# Engineering an antibody Fv against the copper chaperone CopZ

Target, the bacterial copper chaperone CopZ: MEKTFTVKGMTCMNCANHVKEALLKVDGVTSAKVDLEQKKATIEADSTVSDKALKDAVSDAGYKAKFGFFK

Starting Fv, numbered sequentially along each chain: VH: EVQLVESGGGLIQPGGSLRLSCSASEFPGEGTQDTWVRQAPGKGLEWVSIIKQDGVSFYADSVKGRFSISRDDSRNTLYLQMNSLRAEDTAVYYCARSDVRRNGLSGGAAFDIWGQGTMVTVSS VL: QSALTQPPSASGSPGQSVTISCTGTRSDIGGGRFVSWYQQHPGKAPKLIISEDSKRLSGVPARFSGSKSGNRASLTVSGLQTEDEADYYCSSRTSKPNHYVFGTGTKVTVL

Modelled complex:
């Protein structure tokens, strides 16, 4: 499955790369792409990966994930 | 379909080093996970290592610190650098691939493409 | 991480059913993780036949079925055929992120 969500607090490419690495370490995430300009992350993951696991990974990296009603 | 071919196996003394290669017939996609799995003669399968996007990698405890997995996307080749080899590392080494996006699979240890293996013998 | 426990062998006559168990712990199957099954003929690489506990891969005969309950998974081969003689391995992820474990393996003999 594919999920896209907002990541707040990223100010530079190193921030975006840190978020990407953190997401890739989540069990069941197979790929990740982080767009610094749009402040969005997109991941490919299996069905066992929860929004909470993604939020926790981004939070532990020092940023904040937001899953919104808007796409 | 995708074919994987391992090479670089052989006879090596304990404490030695060896680098295995796994050539792929097709370019890996972003969601591709590549792994090494070994099988000692007459024994079962043992997971060794996995590599994800951007070199994010993990190792079985038995090889961590001694083995290093890497991937060169420009050459469609997966590597396993094996250092400080021991007799218990003697095995056929398989490379395997999981691409959940292309196969419609999700979850678990779902490695759907395998090479035929290369034999590593660690003996004095 | 200890290997998942499988019986070392199982056998049946052509047309019979054979069931192979795969027993884990809370650190793998018992933690709700998906189980995969592999078939390995002598001298060949493993072949993935079942994923997500019970999902057959394309081209795998319907006589192969998988199930899971608690910390135990099962592979059943109904209507056993001579080409089903092989070693079978289960596998799952473990409680350590991005770590994997295989079962001890079961040799199926067709009598």
């Amino acid at each position: 499955m594919e999920k896209t969500f907002t990541v707040k607090g990223m100010t530079c490419m190193n921030c975006a790369n840190h978020v990407k690495e953190a997401l890739l370490k989540v069990d069941g995430v197979t790929s990740a792409k982080v767009d610094l300009e749009q402040k969005k992350a997109t991941i490919e993951a299996d069905s066992t990966v929860s929004d909470k696991a993604l939020k926790d990974a981004v939070s532990d990296a020092g940023y904040k994930a937001k899953f919104g009603f808007f796409k | 379909e995708v074919q994987l071919v391992e090479s670089g196996g052989g006879l090596i003394q304990p404490g030695g080093s060896l680098r295995l290669s796994c050539s792929a017939s097709e370019f890996p996609g972003e969601g591709t996970q590549d792994t090494w799995v070994r099988q000692a003669p007459g024994k079962g399968l043992e997971w060794v290592s996995i590599i994800k996007q951007d070199g994010v990698s993990f190792y079985a405890d038995s090889v961590k610190g001694r083995f290093s997995i890497s991937r060169d996307d420009s050459r469609n080749t997966l590597y396993l650098q094996m250092n400080s080899l021991r007799a218990e590392d003697t095995a056929v080494y398989y490379c395997a691939r999981s691409d959940v996006r292309r196969n419609g699979l999700s979850g678990g240890a779902a490695f759907d493409i395998w090479g035929q293996g290369t034999m590593v013998t660690v003996s004095s | 991480q200890s290997a998942l426990t499988q019986p070392p062998s199982a056998s049946g006559s052509p047309g019979q059913s054979v069931t192979i168990s795969c027993t884990g712990t809370r650190s793998d199957i018992g933690g709700g993780r998906f189980v995969s099954w592999y078939q390995q003929h002598p001298g060949k690489a493993p072949k993935l036949i079942i994923s997500e506990d019970s999902k057959r891969l394309s081209g795998v005969p319907a006589r192969f079925s998988g199930s899971k309950s608690g910390n135990r998974a099962s592979l059943t081969v109904s209507g056993l055929q001579t080409e089903d003689e092989a070693d079978y391995y289960c596998s799952s992820r473990t409680s350590k992120p991005n770590h994997y474990v295989f079962g001890t393996g079961t040799k199926v003999t067709v009598l």

All structures and binding effects here were computed, not measured, and may be mistaken.

## CDR-H2 and CDR-L3

The first design carried heavy-chain Gln53Glu, and its predicted affinity was essentially unchanged from the starting baseline. Like glutamine, glutamate packed against target Leu24 and Ser31 and hydrogen-bonded to the backbone of target Ala32. Its charge added a salt bridge to target Lys20, while heavy-chain Arg101 lost contact with target Glu44. The new ion pair may have repaid little more than the cost of taking its charges out of water. The mutation was not kept.

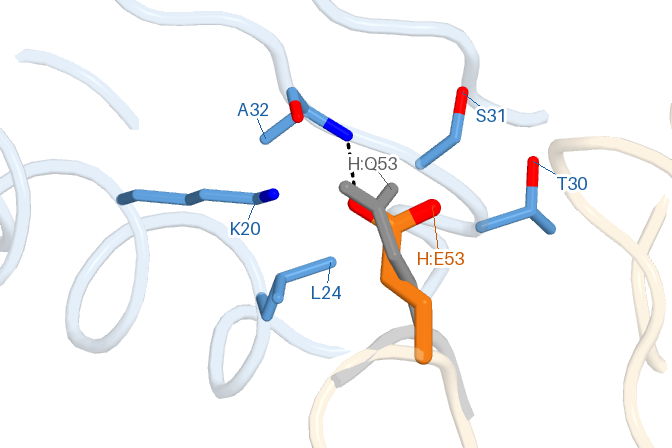
Heavy-chain Gln53Glu, with the old side chain in gray, the new one in orange, and target Lys20, Leu24, Ser31 and Ala32 in blue. Only one of the repeated predictions is pictured each time, with dashes for its possible hydrogen bonds; the text goes by what most predictions agree on, which may be fewer bonds.

Light-chain Arg93Phe decreased predicted affinity sharply. The arginine had formed salt bridges with target Asp27 and Asp46 and a hydrogen bond with target Thr48. Phenylalanine offers bulk without charge or side-chain hydrogen bonding, probably a poor match for this acidic patch, and the variant could not be placed reliably on CopZ. The baseline stood.

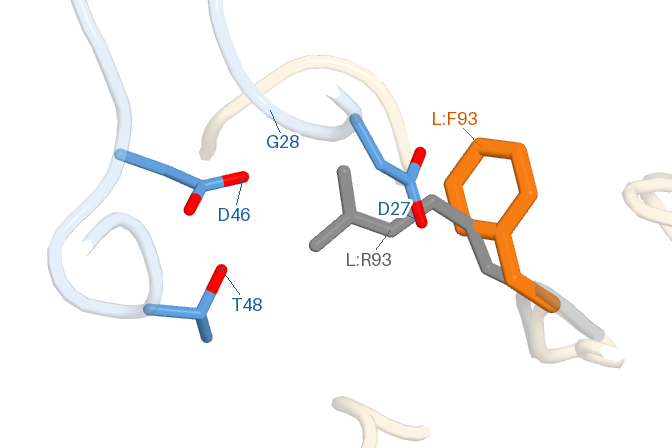
Light-chain Arg93Phe laid onto the baseline pose, with target Asp27, Asp46 and Thr48.

With heavy-chain Lys52Leu, predicted affinity fell far below the baseline. Lysine had donated hydrogen bonds to the backbone of target Leu24, Val26 and Val29, where a helix runs into a loop. Helix ends often expose carbonyl oxygens that suit an ammonium group, and leucine presumably left these without a partner. No dependable binding mode emerged, and lysine was retained.

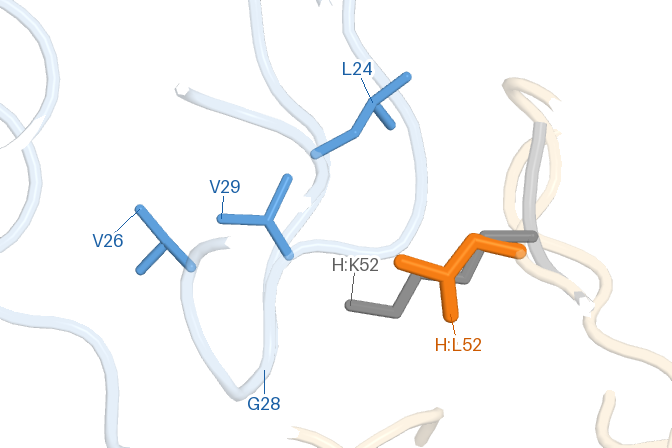
Heavy-chain Lys52Leu superimposed on the baseline pose, with target Leu24, Val26 and Val29.

The light-chain pair Arg93Asn/Asn98Asp produced a large decrease in predicted affinity and was discarded. The modelled complex was uncertain, so only the old contacts offered clues. A short, neutral asparagine at 93 could not reproduce the salt bridges to target Asp27 and Asp46. Light-chain Asn98 had hydrogen-bonded to the backbone of target Lys25 and, through its own backbone, to target Asp27, so aspartate there would bring like charges together. Either mutation, or both, could have been responsible.

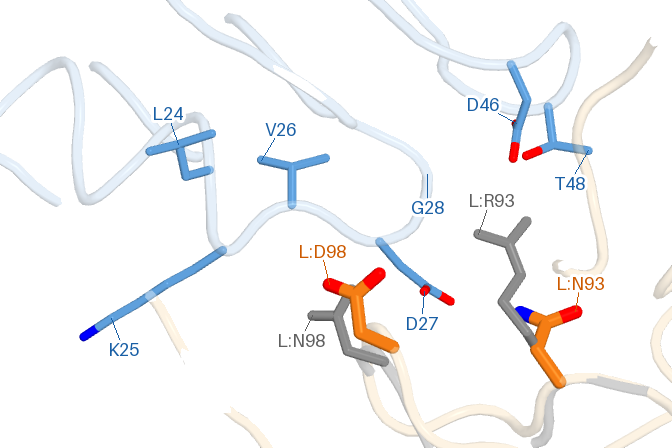
Light-chain Arg93Asn/Asn98Asp laid onto the baseline pose, with target Lys25, Asp27, Asp46 and Thr48.

## CDR-H3 and the rim of the site

Heavy-chain Arg101Ala left predicted affinity about where it was. Arginine had rested against target Glu44, whereas alanine made no persistent contact with CopZ. Because nearly the whole side chain could be removed without evident cost, that contact probably contributed little. The starting design remained the baseline.

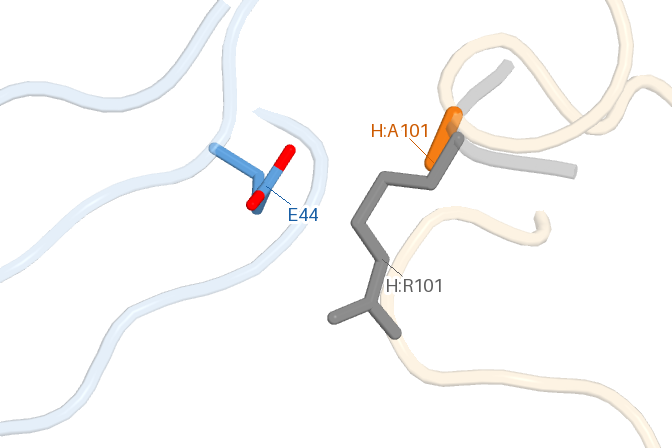
Heavy-chain Arg101Ala beside target Glu44.

When heavy-chain Asp54Asn/Gly108Arg was introduced, predicted affinity decreased steeply. Aspartate had formed a salt bridge with target Lys20, which neutral asparagine could not preserve. Glycine had only grazed target Asp46, and although arginine would complement that charge, it may have had no room. The variant lacked a trustworthy pose, and the two effects could not be separated. Neither mutation was carried forward.

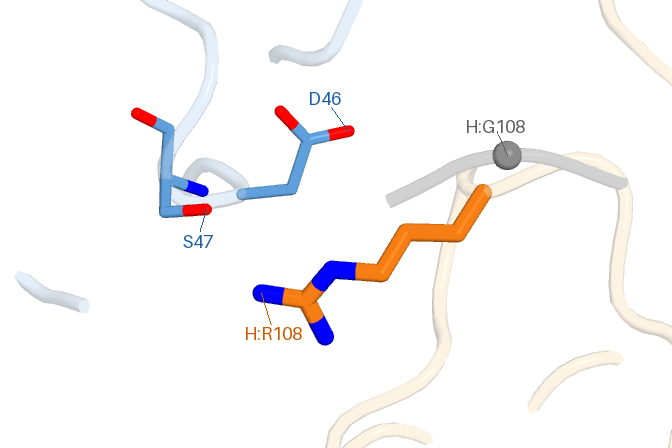
Heavy-chain Gly108Arg overlaid on the baseline pose, with target Asp46 and Ser47.

Heavy-chain Gly108Tyr, made alone, greatly decreased predicted affinity. Glycine's faint contact with target Asp46 hardly explained this, and the tyrosine variant had no well-defined position on CopZ. Glycine fits tight spaces and permits unusual backbone angles, so a need for either property in CDR-H3 would be consistent with both the tyrosine and the arginine results. The baseline kept its glycine.

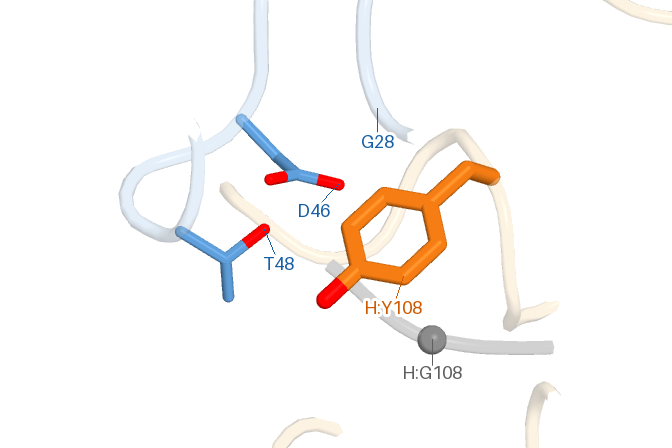
Heavy-chain Gly108Tyr laid onto the baseline pose, with target Gly28, Asp46 and Thr48.

The next design, heavy-chain Val56Leu/light-chain Pro97Glu, showed a large decrease in predicted affinity. Valine had packed against target Leu24, and proline had brushed target Lys25 and Asp27, but the new contacts could not be assigned with confidence. The longer leucine might have crowded the helix, while glutamate might have loosened CDR-L3 or repelled target Asp27. Neither was tested alone, and both were dropped.

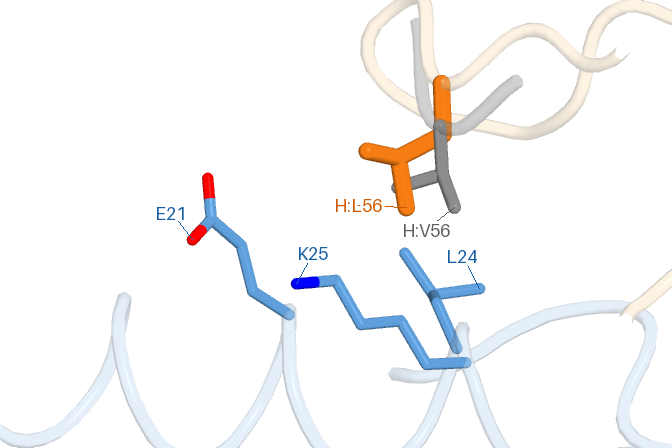
Heavy-chain Val56Leu near target Glu21, Leu24 and Lys25.

Heavy-chain Glu30Tyr sent predicted affinity far below the baseline. This CDR-H1 glutamate had made only marginal contact with target Thr30, Ser31 and Lys33, and the variant gave no reliable complex, so the contacts did not account for so large an effect. Lost attraction to target Lys33 and the bulk of the ring were both possible causes. Glutamate stayed.

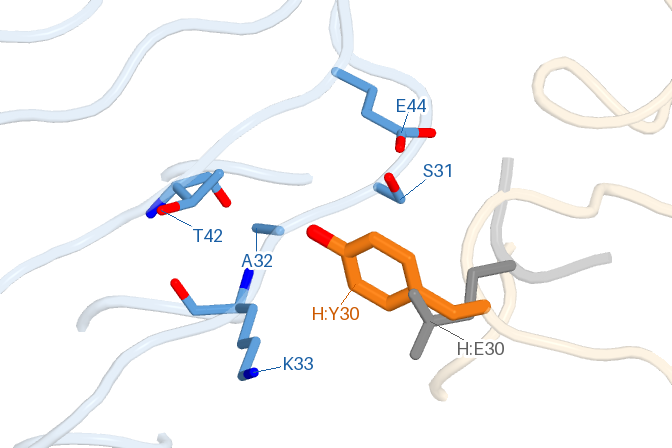
Heavy-chain Glu30Tyr near target Ser31, Lys33 and Glu44.

## The helix face and the acidic patch

Heavy-chain Asp54Leu/light-chain Phe34Leu increased predicted affinity. At heavy-chain position 54, the salt bridge to target Lys20 gave way to packing against target Lys20, Glu21 and Leu24. At light-chain position 34, packing shifted from target Thr48 to Asp46. Elsewhere, heavy-chain Lys52 lost its hydrogen bond to the backbone of target Val26, and heavy-chain Arg101 parted from target Glu44.

Lysine and glutamate have hydrocarbon stems beneath their charged tips, so this face of the helix may have suited a nonpolar partner better than its sequence suggested. The gain could not be assigned to either leucine alone, however, and both entered the new baseline.

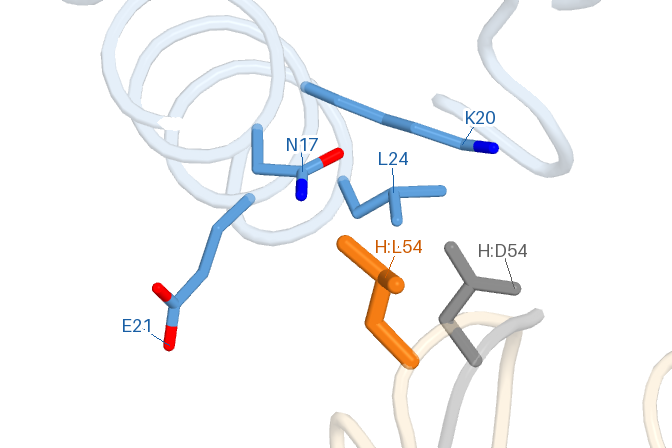
Heavy-chain Asp54Leu with target Asn17, Lys20, Glu21 and Leu24.

On that baseline, light-chain Arg93Asn caused a steep decrease in predicted affinity. Arginine had still linked target Asp27, Asp46 and Thr48, and with asparagine no convincing pose was found. This time light-chain Asn98 was intact, so the change at 93 was sufficient by itself. A polar side chain without arginine's charge and reach apparently could not serve the acidic patch, and the mutation was rejected.

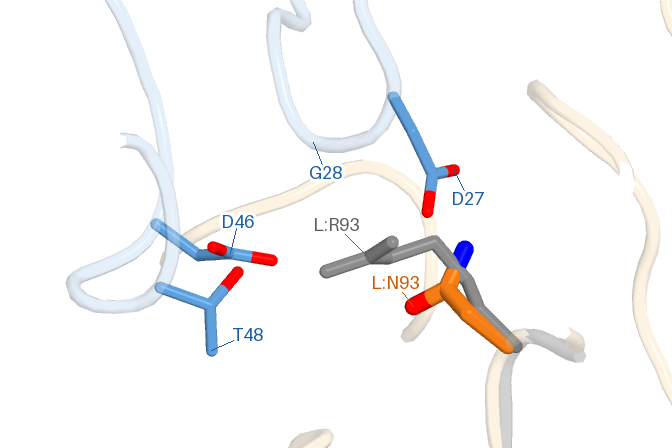
Light-chain Arg93Asn superimposed on the baseline pose, with target Asp27, Asp46 and Thr48.

## Heavy-chain loops beside the target strands

Heavy-chain Arg101Lys brought an increase in predicted affinity and joined the baseline. Neither the arginine, in this background, nor the lysine held a steady contact with CopZ, so the contacts did not explain the gain. An indirect effect on CDR-H3 was possible. Charge alone was an unlikely reason, since both residues are positive and alanine had earlier been tolerated.

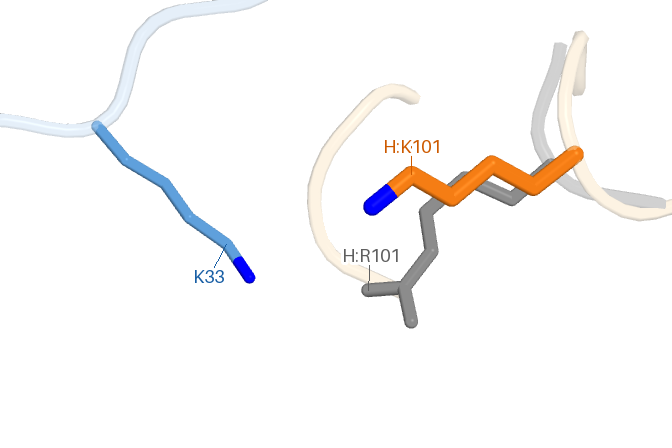
Heavy-chain Arg101Lys with target Lys33.

With heavy-chain Gly31Pro, predicted affinity increased over the updated baseline. Glycine had scarcely reached target Ser31, whereas the proline ring packed against it. Light-chain Asn98 also gained a hydrogen bond to the backbone of target Gly28, while heavy-chain Phe58 lost its packing against target Lys25. Proline restricts backbone motion, so it may have steadied CDR-H1 as well as adding contact surface. The mutation was carried forward.

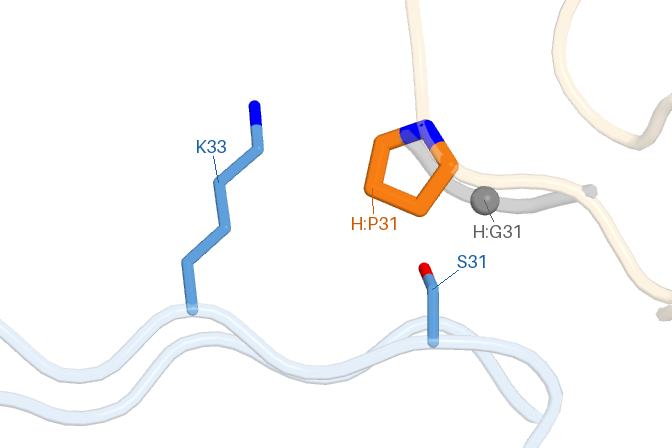
Heavy-chain Gly31Pro beside target Ser31 and Lys33.

## The light-chain loops and CDR-H2

Heavy-chain Gln53Leu/light-chain Arg93His decreased predicted affinity by a wide margin. Glutamine had packed against target Leu24 and Ser31 and hydrogen-bonded to the backbone of target Ala32, a bond that a leucine side chain cannot make. Histidine, shorter than arginine and mostly uncharged at neutral pH, was unlikely to bridge target Asp27 and Asp46. The variant's placement was uncertain, and the baseline stood. Given the earlier results at light-chain position 93, histidine alone might have explained the loss, leaving the effect of leucine unknown.

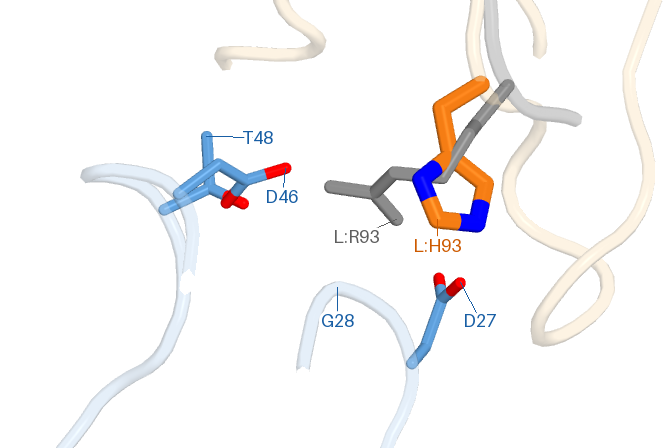
Light-chain Arg93His overlaid on the baseline pose, with target Asp27, Asp46 and Thr48.

Light-chain Leu34Thr gave a decrease in predicted affinity. In the current baseline, leucine packed against both target Asp46 and Thr48, while the smaller threonine only skimmed target Ser47 and Thr48. New packing between light-chain Arg93 and target Gly28 did not make up the difference. The position seemed to need enough side chain to reach the target loop, as phenylalanine and leucine both had, and leucine was kept.

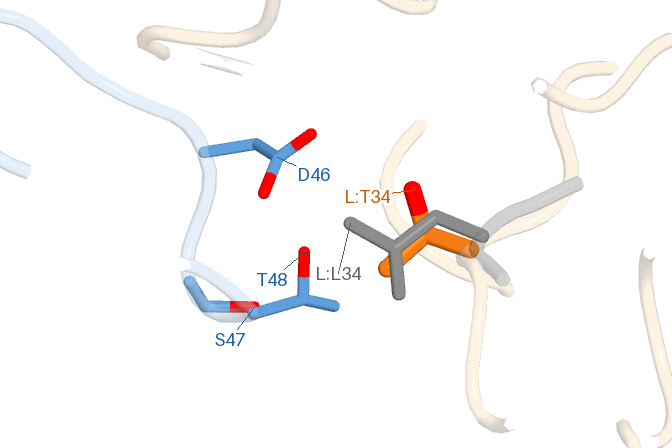
Light-chain Leu34Thr with target Asp46, Ser47 and Thr48.

After heavy-chain Phe58Leu, predicted affinity decreased sharply. By this stage phenylalanine made only a glancing contact with target Lys25, too little to explain the result, and the leucine variant could not be positioned with confidence. The ring may have supported CDR-H2 or its neighbors within the antibody. The baseline was left unchanged.

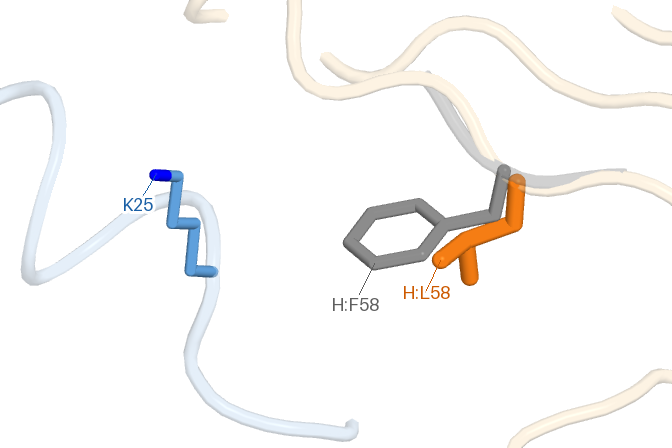
Heavy-chain Phe58Leu laid onto the baseline pose, with target Lys25.

## The whole interface

The best design combined heavy-chain Gly31Pro/Asp54Leu/Arg101Lys with light-chain Phe34Leu. Its predicted affinity was far higher than that of the starting Fv, and its interface was modelled with confidence. In that model, heavy-chain Glu30 formed a salt bridge with target Lys33, heavy-chain Gln33 lay against target Thr30, and light-chain Pro97 packed against target Asp27.

Final sequence: VH: EVQLVESGGGLIQPGGSLRLSCSASEFPGEPTQDTWVRQAPGKGLEWVSIIKQLGVSFYADSVKGRFSISRDDSRNTLYLQMNSLRAEDTAVYYCARSDVKRNGLSGGAAFDIWGQGTMVTVSS VL: QSALTQPPSASGSPGQSVTISCTGTRSDIGGGRLVSWYQQHPGKAPKLIISEDSKRLSGVPARFSGSKSGNRASLTVSGLQTEDEADYYCSSRTSKPNHYVFGTGTKVTVL

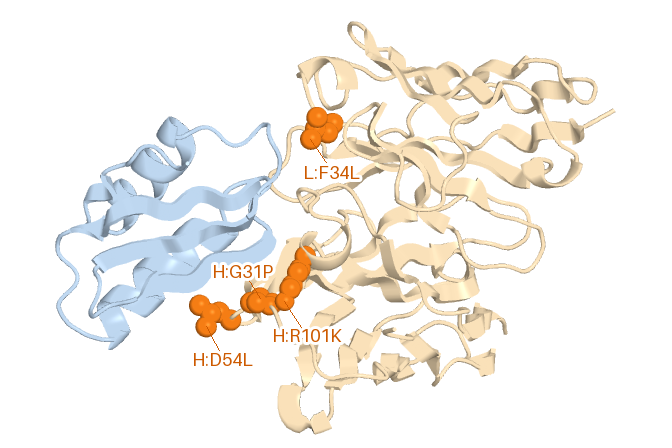
The final complex, with CopZ in pale blue, the Fv in pale orange, and side chains that differ from the start as orange spheres.

Against CopZ, the predictions favored a binder anchored by well-placed positive side chains. Light-chain Arg93 engaged target Asp27, Asp46 and Thr48, and every design that replaced it fared far worse. Heavy-chain Lys52 supplied hydrogen bonds to the target backbone at the end of the helix, where leucine was no substitute. Heavy-chain Gln53 and light-chain Asn98 added further bonds to the target backbone, with glutamate tolerated at heavy-chain position 53.

Around these anchors, the predictions favored nonpolar packing: proline at heavy-chain position 31 against target Ser31 and, tested as a pair, leucines at heavy-chain position 54 on the helix and light-chain position 34 by target Asp46 and Thr48. Lysine was preferred to arginine at heavy-chain position 101, for no visible reason.

The predictions argued against shrinking light-chain Leu34 to threonine, putting bulk at heavy-chain Gly108, replacing heavy-chain Glu30 with tyrosine or heavy-chain Phe58 with leucine, and combining heavy-chain Val56Leu with light-chain Pro97Glu. An extra salt bridge to target Lys20 brought no evident gain, and a residue with only slight target contact was not necessarily free to change.